Mutating a nanobody against a DUF1857 family protein

The target is a DUF1857 family protein from Pseudomonadota. Its site combines a helical surface, rich in nonpolar side chains, with neighboring loops that carry acidic residues and prolines.

Target sequence: MKKRTAIPVNPEGEPRLTRAQAWKGLELKARDACLFLVPGLCTRCEVVEESATHLVREATIRGYDLREIVTLEPESKVAFFQAAGPRKGVTVNELFEDEEGALQLCFYSMPCAT

Starting nanobody: EVQLLESGGGLVQAGDSLRLSCAASGRSLSNYNTGWFRQAPGKEREFVAAINALSGSTYYADSVKGRFTISRDNAKNTVYLQMNSLKPEDTAIYYCAARPPLFGFSLRDEDGYTYWGQGTQVTVSS

The two are predicted to dock like this:
Amino acid sequence: MKKRTAIPVNPEGEPRLTRAQAWKGLELKARDACLFLVPGLCTRCEVVEESATHLVREATIRGYDLREIVTLEPESKVAFFQAAGPRKGVTVNELFEDEEGALQLCFYSMPCAT
Amino acid sequence: EVQLLESGGGLVQAGDSLRLSCAASGRSLSNYNTGWFRQAPGKEREFVAAINALSGSTYYADSVKGRFTISRDNAKNTVYLQMNSLKPEDTAIYYCAARPPLFGFSLRDEDGYTYWGQGTQVTVSS
């Protein structure tokens, strides 16, 4: 499950985001899928339950109603599980620093344990 | 969704200043990276300036550094481009654009921008 597909958070020649600033972007993604999807693809996304370590959101994407449990590890990773919807497994967005100390964002999936 | 409308273009003389406005509706721009691009006749569209939504930092093409300033007024849901010391080579249609935060690698890459205005013409005569 180690990350193979990673993108730089701070491409060369642009103002640099700190880890905290990049995390703010992942928090926005956790709360509002519509912000990050192609225009018109997502028509609703709202947080319906929240605690210190997770949130539950309901969304309508391509006309399908989805329910997702989103687990947050501050400044590290966000994990998405569709409790109701067509996708299997867990999708993770993870911040890490590479060997040169450059901040990276990795996307990967894990099968459900059961 | 987000709808963007540019205004403030026109005909000016070299050395003049103009301020372009990009008013947004539908959703707040406060969480979007926003920028300005321009296209002169017969040329490819090129990056001018951008604001990173997460940091508030600004970024400029080398050709406009020191002359142009991008800014945002969240209360008016509007992005501005202040253009000083205008030159004939600044003549172009200027487009406002917006993209998701933390998404896409470079603010200068137009392919990452999901919302675009229709453009406003700026013409600088000598």

No experiment underlies what follows: structures and binding outcomes alike are predictions. Residues are numbered sequentially along each chain, without an antibody numbering scheme.

Each candidate is made from, and compared with, the template, the best design so far. Mutated residues always belong to the binder. At the start, its CDR1 loop meets target Leu28, Asp32 and Leu35, CDR2 lies against target residues from Gly13 to Gly25, and CDR3 reaches target Glu14, Leu26, Phe36 and Pro39.

1. Carrying asparagine in place of Ser55, valine in place of Leu107 and arginine in place of Tyr115, the binder is predicted to attach about as firmly as the template, which stays. Asn55 settles against target Leu17 and Gln21, and Arg115 hydrogen-bonds to the backbone of target Cys34 and Leu37. Lost packing, at position 107 on target Glu14 and at binder Thr114 on target Pro39, may offset these gains.

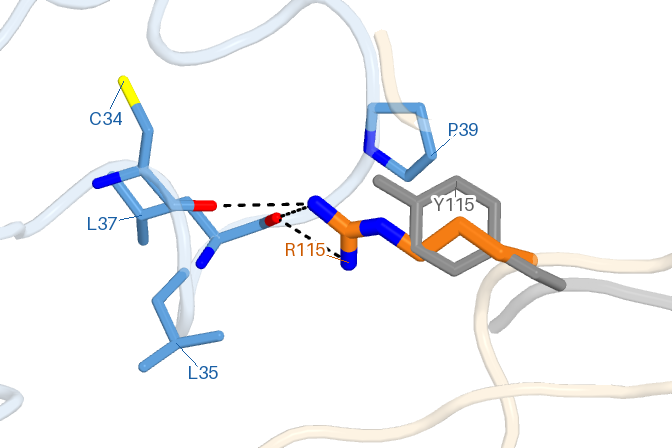
Arginine in place of Tyr115 near target Cys34, Leu37 and Pro39, with the old side chain gray, the new one orange and target residues blue. In every panel, a dashed line is a polar contact in that particular model; the text counts only contacts that most of the models share.

2. The binder bearing methionine in place of Leu54, histidine in place of Pro100 and serine in place of Leu102 is expected to engage far less tightly. No reliable complex emerges. All three original residues make nonpolar contacts, Leu102 with target Gly25, Leu26 and Leu105, which polar serine would probably cover poorly.

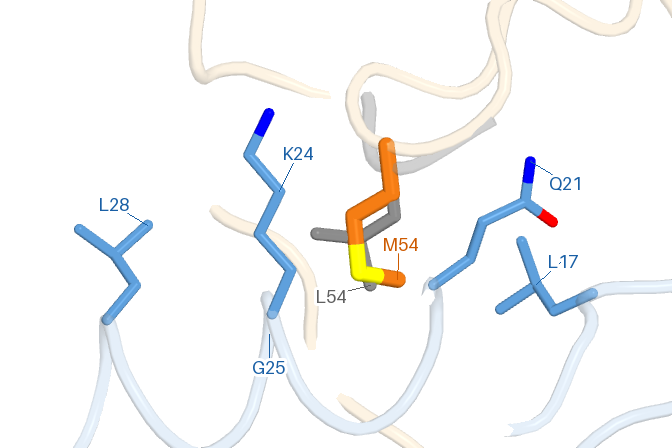
Methionine in place of Leu54, with target Leu17, Gln21, Lys24 and Gly25.

3. With serine in place of Arg27, alanine in place of Pro101 and tyrosine in place of Phe103, predicted affinity falls sharply. The binder's position becomes uncertain. Serine cannot reproduce Arg27's salt bridge to target Asp32, and alanine lacks the ring that rests on target Leu35 and Phe36. Either loss could matter.

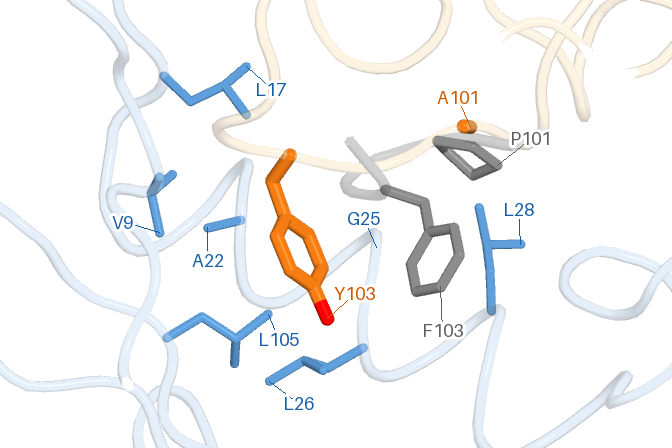
Tyrosine in place of Phe103 and alanine in place of Pro101, overlaid on the earlier pose near target Val9, Leu17 and Leu28.

4. Given glycine in place of Ser106, leucine in place of Arg108 and valine in place of Thr114, the binder should attach less firmly, by prediction. Val114 still meets target Pro39, but glycine gives up serine's hydrogen bond to target Glu14. Leucine also removes a positive charge near that acid.

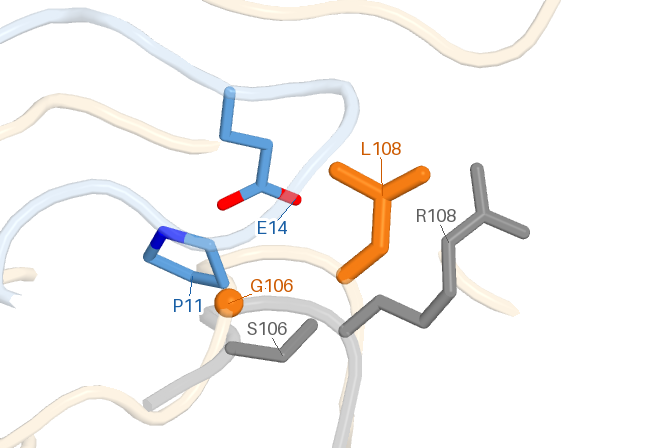
Glycine in place of Ser106 and leucine in place of Arg108, with target Pro11 and Glu14.

5. The binder bearing alanine in place of Gly104 and arginine in place of Ser106 is modelled to engage more tightly, and becomes the template. Alanine's methyl reaches target Ile7, where glycine had no steady contact. Arg106 trades a hydrogen bond for packing on target Pro11 and Glu14, while the binder's Arg108 backbone bonds to that glutamate.

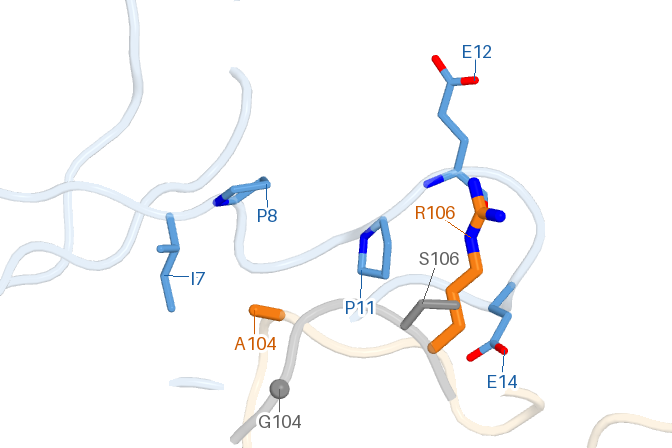
Arginine in place of Ser106 and alanine in place of Gly104, with target Ile7, Pro11 and Glu14.

6. With tyrosine in place of Arg27, asparagine in place of Leu54 and glutamate in place of Arg108, affinity will probably drop steeply. No dependable pose is found. Plausible causes are the missing charge opposite target Asp32, a polar amide against target Leu17, and repulsion from target Glu14.

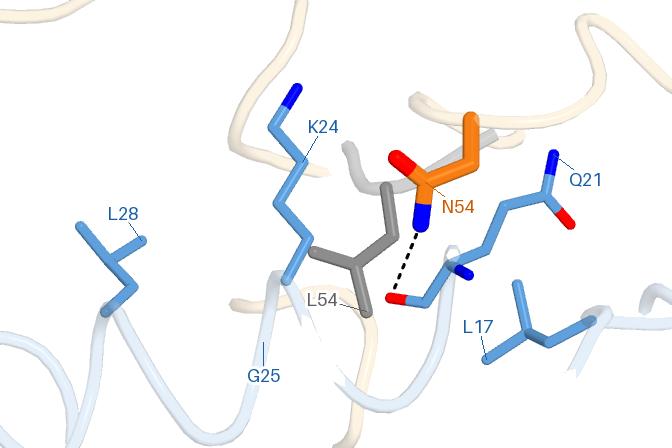
Asparagine in place of Leu54, with target Leu17, Gln21, Lys24 and Gly25.

7. Carrying phenylalanine in place of Leu54, leucine in place of Ser55 and valine in place of Thr58, the binder is predicted to attach far less firmly. The model cannot place it with confidence. Ser55 and Thr58 only graze the target, whereas Leu54 fits against target Gly25 and its neighbors, where an aromatic ring may be the wrong shape.

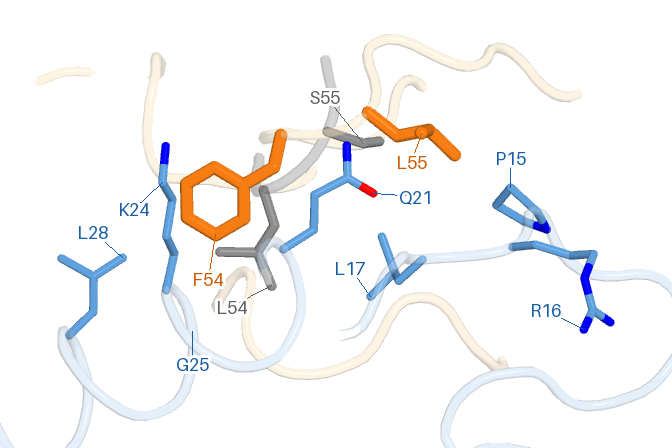
Phenylalanine in place of Leu54 and leucine in place of Ser55, with target Leu17, Gln21 and Gly25.

8. The binder bearing alanine in place of Phe103, serine in place of Ala104 and proline in place of Arg106 is expected to engage more tightly, and becomes the template. Phe103 had little contact to lose. Ser104 still meets target Ile7, and Pro106 retains target Pro11. Binder Arg108 gains a salt bridge to target Glu14 and a hydrogen bond to the target's Glu12 backbone, suggesting a better-placed loop.

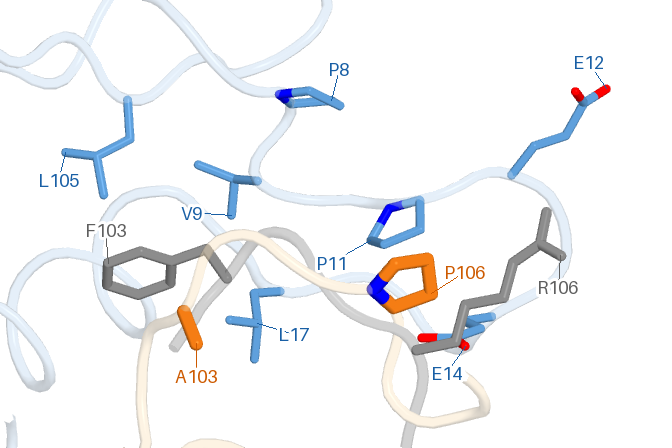
Proline in place of Arg106 and alanine in place of Phe103, with target Val9, Pro11, Glu12 and Glu14.

9. With threonine in place of Ser57, arginine in place of Pro106 and leucine in place of Tyr113, computed affinity increases, and this candidate becomes the template. Thr57 stays on target Pro15. Leu113 finds nonpolar partners in target Leu37 and Val38, where tyrosine had no steady contact. Arg106 shifts the contact from target Pro11 to Gly13 and, unlike proline, has a backbone NH to donate. Its backbone now bonds to target Glu14, as do binder Phe105's backbone and Tyr59, the latter leaving target Gly13. Binder Ser104 also packs on the glutamate.

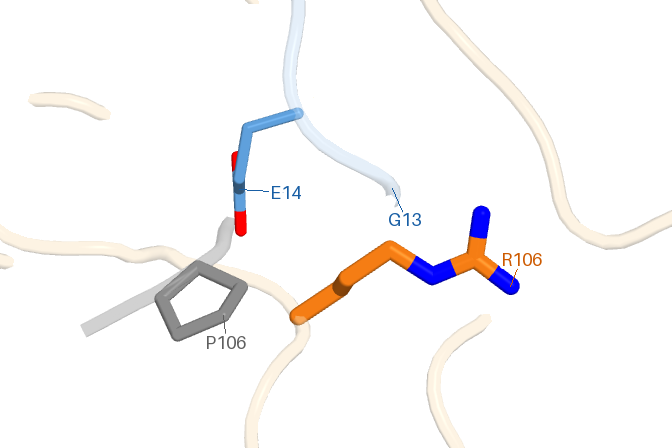
Arginine in place of Pro106 near target Gly13 and Glu14, with the old binder overlaid on the new pose.

10. Given threonine in place of Leu54, methionine in place of Tyr59 and tryptophan in place of Tyr115, the binder is modelled to attach much less firmly. Thr54 hydrogen-bonds to the target's Gln21 backbone but loses target Leu17 and Gly25. Methionine lacks Tyr59's hydroxyl for target Glu14, while Trp115 keeps target Pro39. The new bond apparently cannot repay the losses.

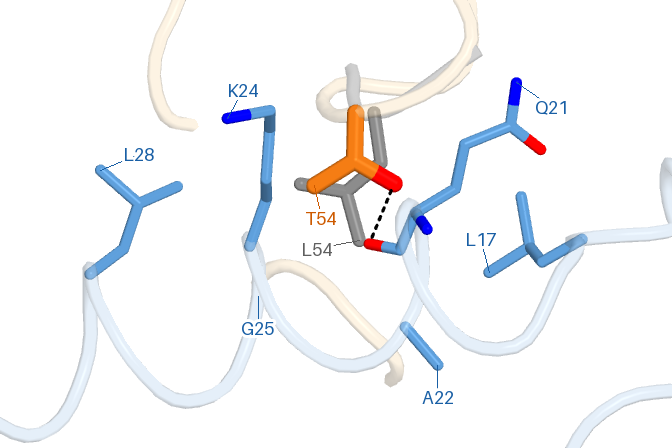
Threonine in place of Leu54, with target Leu17, Gln21, Lys24 and Gly25.

11. The binder bearing isoleucine in place of both Leu54 and Leu102, and tryptophan in place of Tyr115, is predicted to engage far less tightly. Ile54 loses target Gly25, and Ile102 leaves target Ala22, Gly25 and Leu26 for Leu17 and Phe36. Trp115 remains on target Pro39. Branching nearer the backbone may prevent a close fit to the helix.

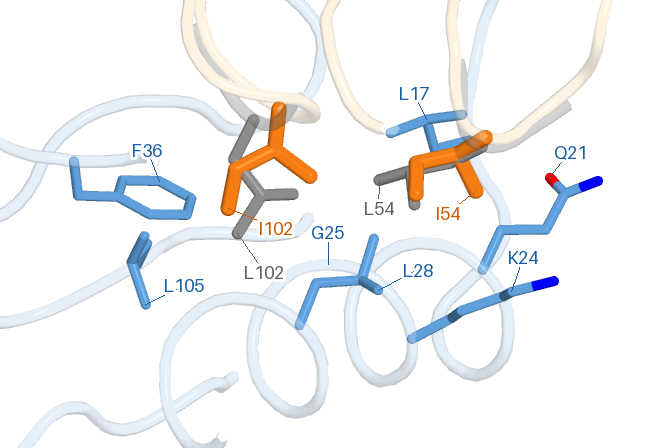
Isoleucine in place of Leu102 and Leu54, with target Leu17, Gly25 and Phe36.

12. With asparagine in place of Thr34 and aspartate in place of Gly112, affinity will probably decrease. Position 34 has no steady contact, and position 112 only brushes target Val38 and Pro39, so local contacts offer no explanation. Elsewhere, binder Tyr59's hydrogen bond and Ser104's packing with target Glu14 disappear.

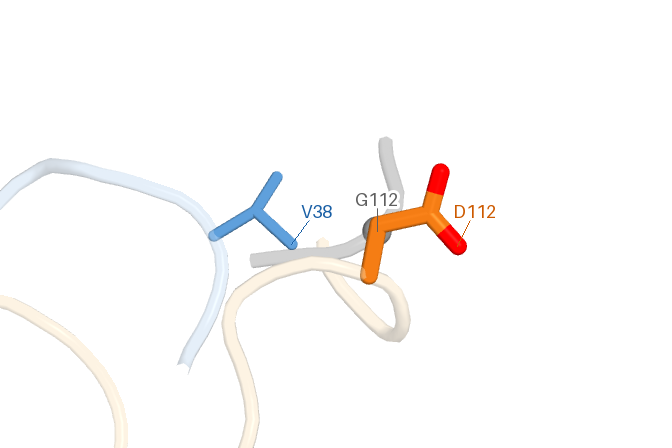
Aspartate in place of Gly112, with target Val38.

13. Carrying phenylalanine in place of Tyr59, tyrosine in place of Arg106 and aspartate in place of Tyr115, the binder is expected to attach less firmly. Tyr106 adds a hydrogen bond to the target's Gly13 backbone, but Phe59 cannot bond to target Glu14. Asp115 still touches target Pro39, although a charge probably suits that nonpolar ring less well.

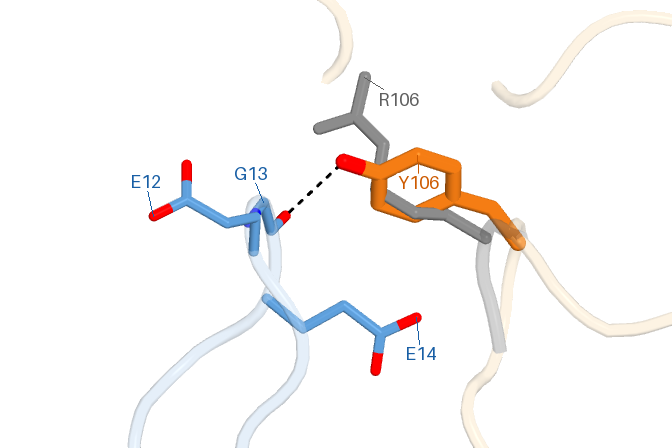
Tyrosine in place of Arg106, with target Glu12, Gly13 and Glu14.

14. The binder bearing lysine in place of Asn31, tryptophan in place of Phe105 and methionine in place of Leu113 is modelled to engage less tightly. All three keep their contacts, and Met113 adds target Phe36. The cost may be indirect, as binder Tyr59's bond and Ser104's packing with target Glu14 are again lost.

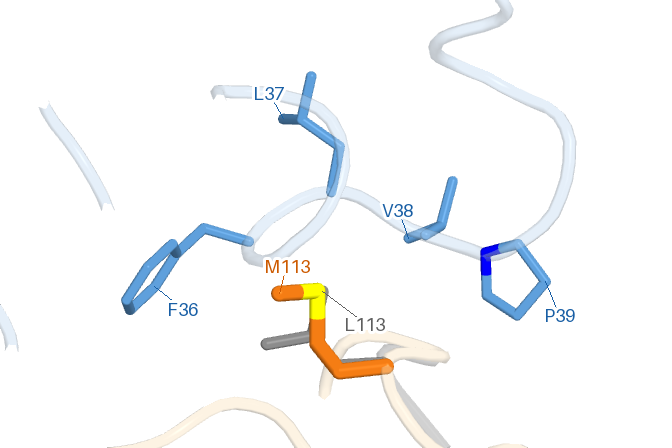
Methionine in place of Leu113, with target Phe36, Leu37 and Val38.

15. With valine in place of Leu54 and asparagine in place of Phe105, predicted affinity plunges. No trustworthy complex results. Valine may be too short to span target Leu17, Lys24 and Gly25, and asparagine may unsettle the backbone that binds target Glu14.

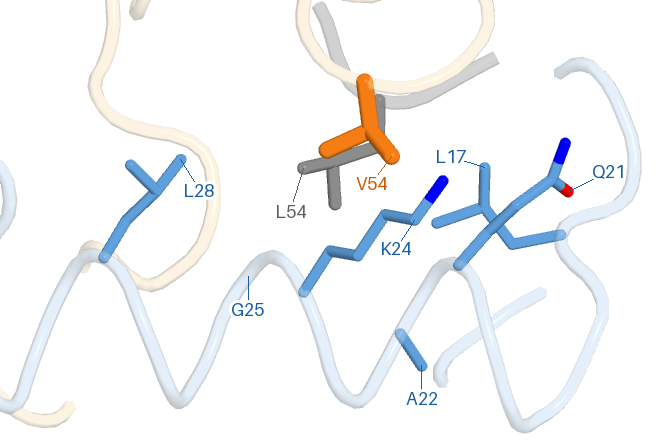
Valine in place of Leu54, overlaid on the earlier pose near target Leu17, Lys24 and Gly25.

16. Given glutamine in place of Arg27, tyrosine in place of Phe105 and glutamate in place of Gly112, the binder is predicted to attach far less firmly. Neutral Gln27 loses the salt bridge to target Asp32, and Glu112 remains peripheral. Tyr105 meets target Ile7 and Phe36, but binder positions 59, 105 and 106 all lose their hydrogen bonds to target Glu14.

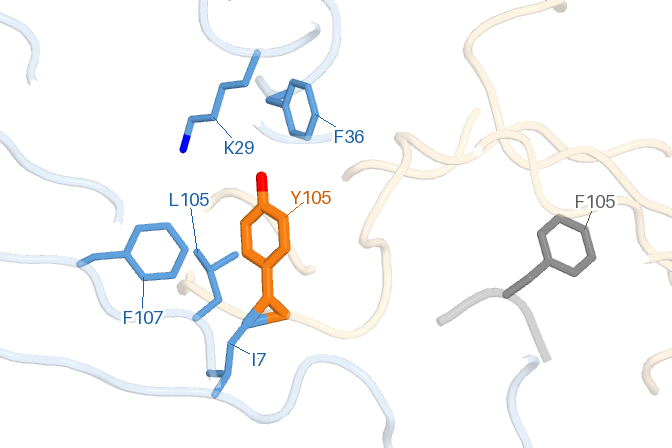
Tyrosine in place of Phe105 near target Ile7 and Phe36, with the old binder overlaid on the new pose.

17. The binder bearing asparagine in place of Arg27, serine in place of Asn52 and isoleucine in place of Phe105 is expected to engage much less tightly. Position 52 remains marginal, and Ile105 keeps its backbone bond while adding target Pro15. Short, neutral Asn27 forfeits the salt bridge to target Asp32, a likely contributor, and binder Tyr59 loses its bond to target Glu14.

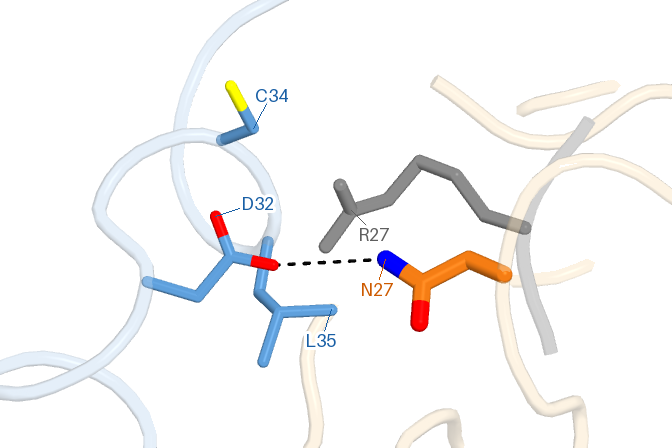
Asparagine in place of Arg27, with target Asp32, Cys34 and Leu35.

The best design is candidate 9, predicted to bind far more tightly than the start. It carries Thr57, Ala103, Ser104, Arg106 and Leu113.

Final sequence: EVQLLESGGGLVQAGDSLRLSCAASGRSLSNYNTGWFRQAPGKEREFVAAINALSGTTYYADSVKGRFTISRDNAKNTVYLQMNSLKPEDTAIYYCAARPPLASFRLRDEDGLTYWGQGTQVTVSS

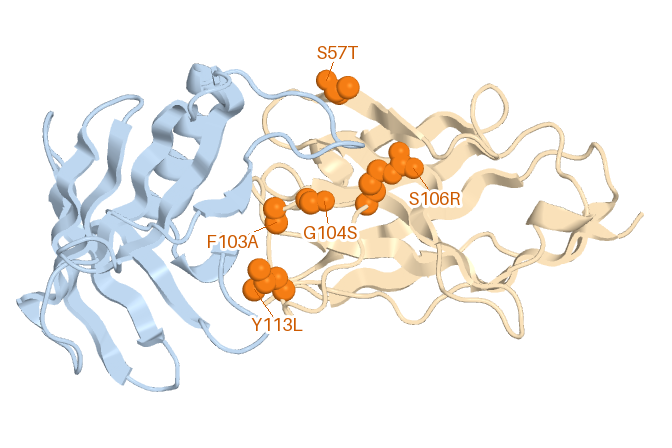
The final complex, with the target pale blue, the binder pale orange and side chains that differ from the start as orange spheres.

Because mutations come in groups, each position's role is an inference. The predictions favor leucines at binder positions 54 and 102 against the helix around target Gly25, and arginine at 27 opposite target Asp32. They favor surrounding target Glu14 with hydrogen bonds from binder Tyr59, Ser104 and the backbones of Phe105 and Arg106, with a small side chain at 103. Nonpolar packing completes the interface: binder Pro100 and Pro101 on target Phe36, Leu113 on target Leu37 and Val38, and Tyr115 on target Pro39. The predictions disfavor replacing binder Leu54, even with similar residues, removing the charge at position 27, and gaining scattered contacts at the expense of the bonds to target Glu14.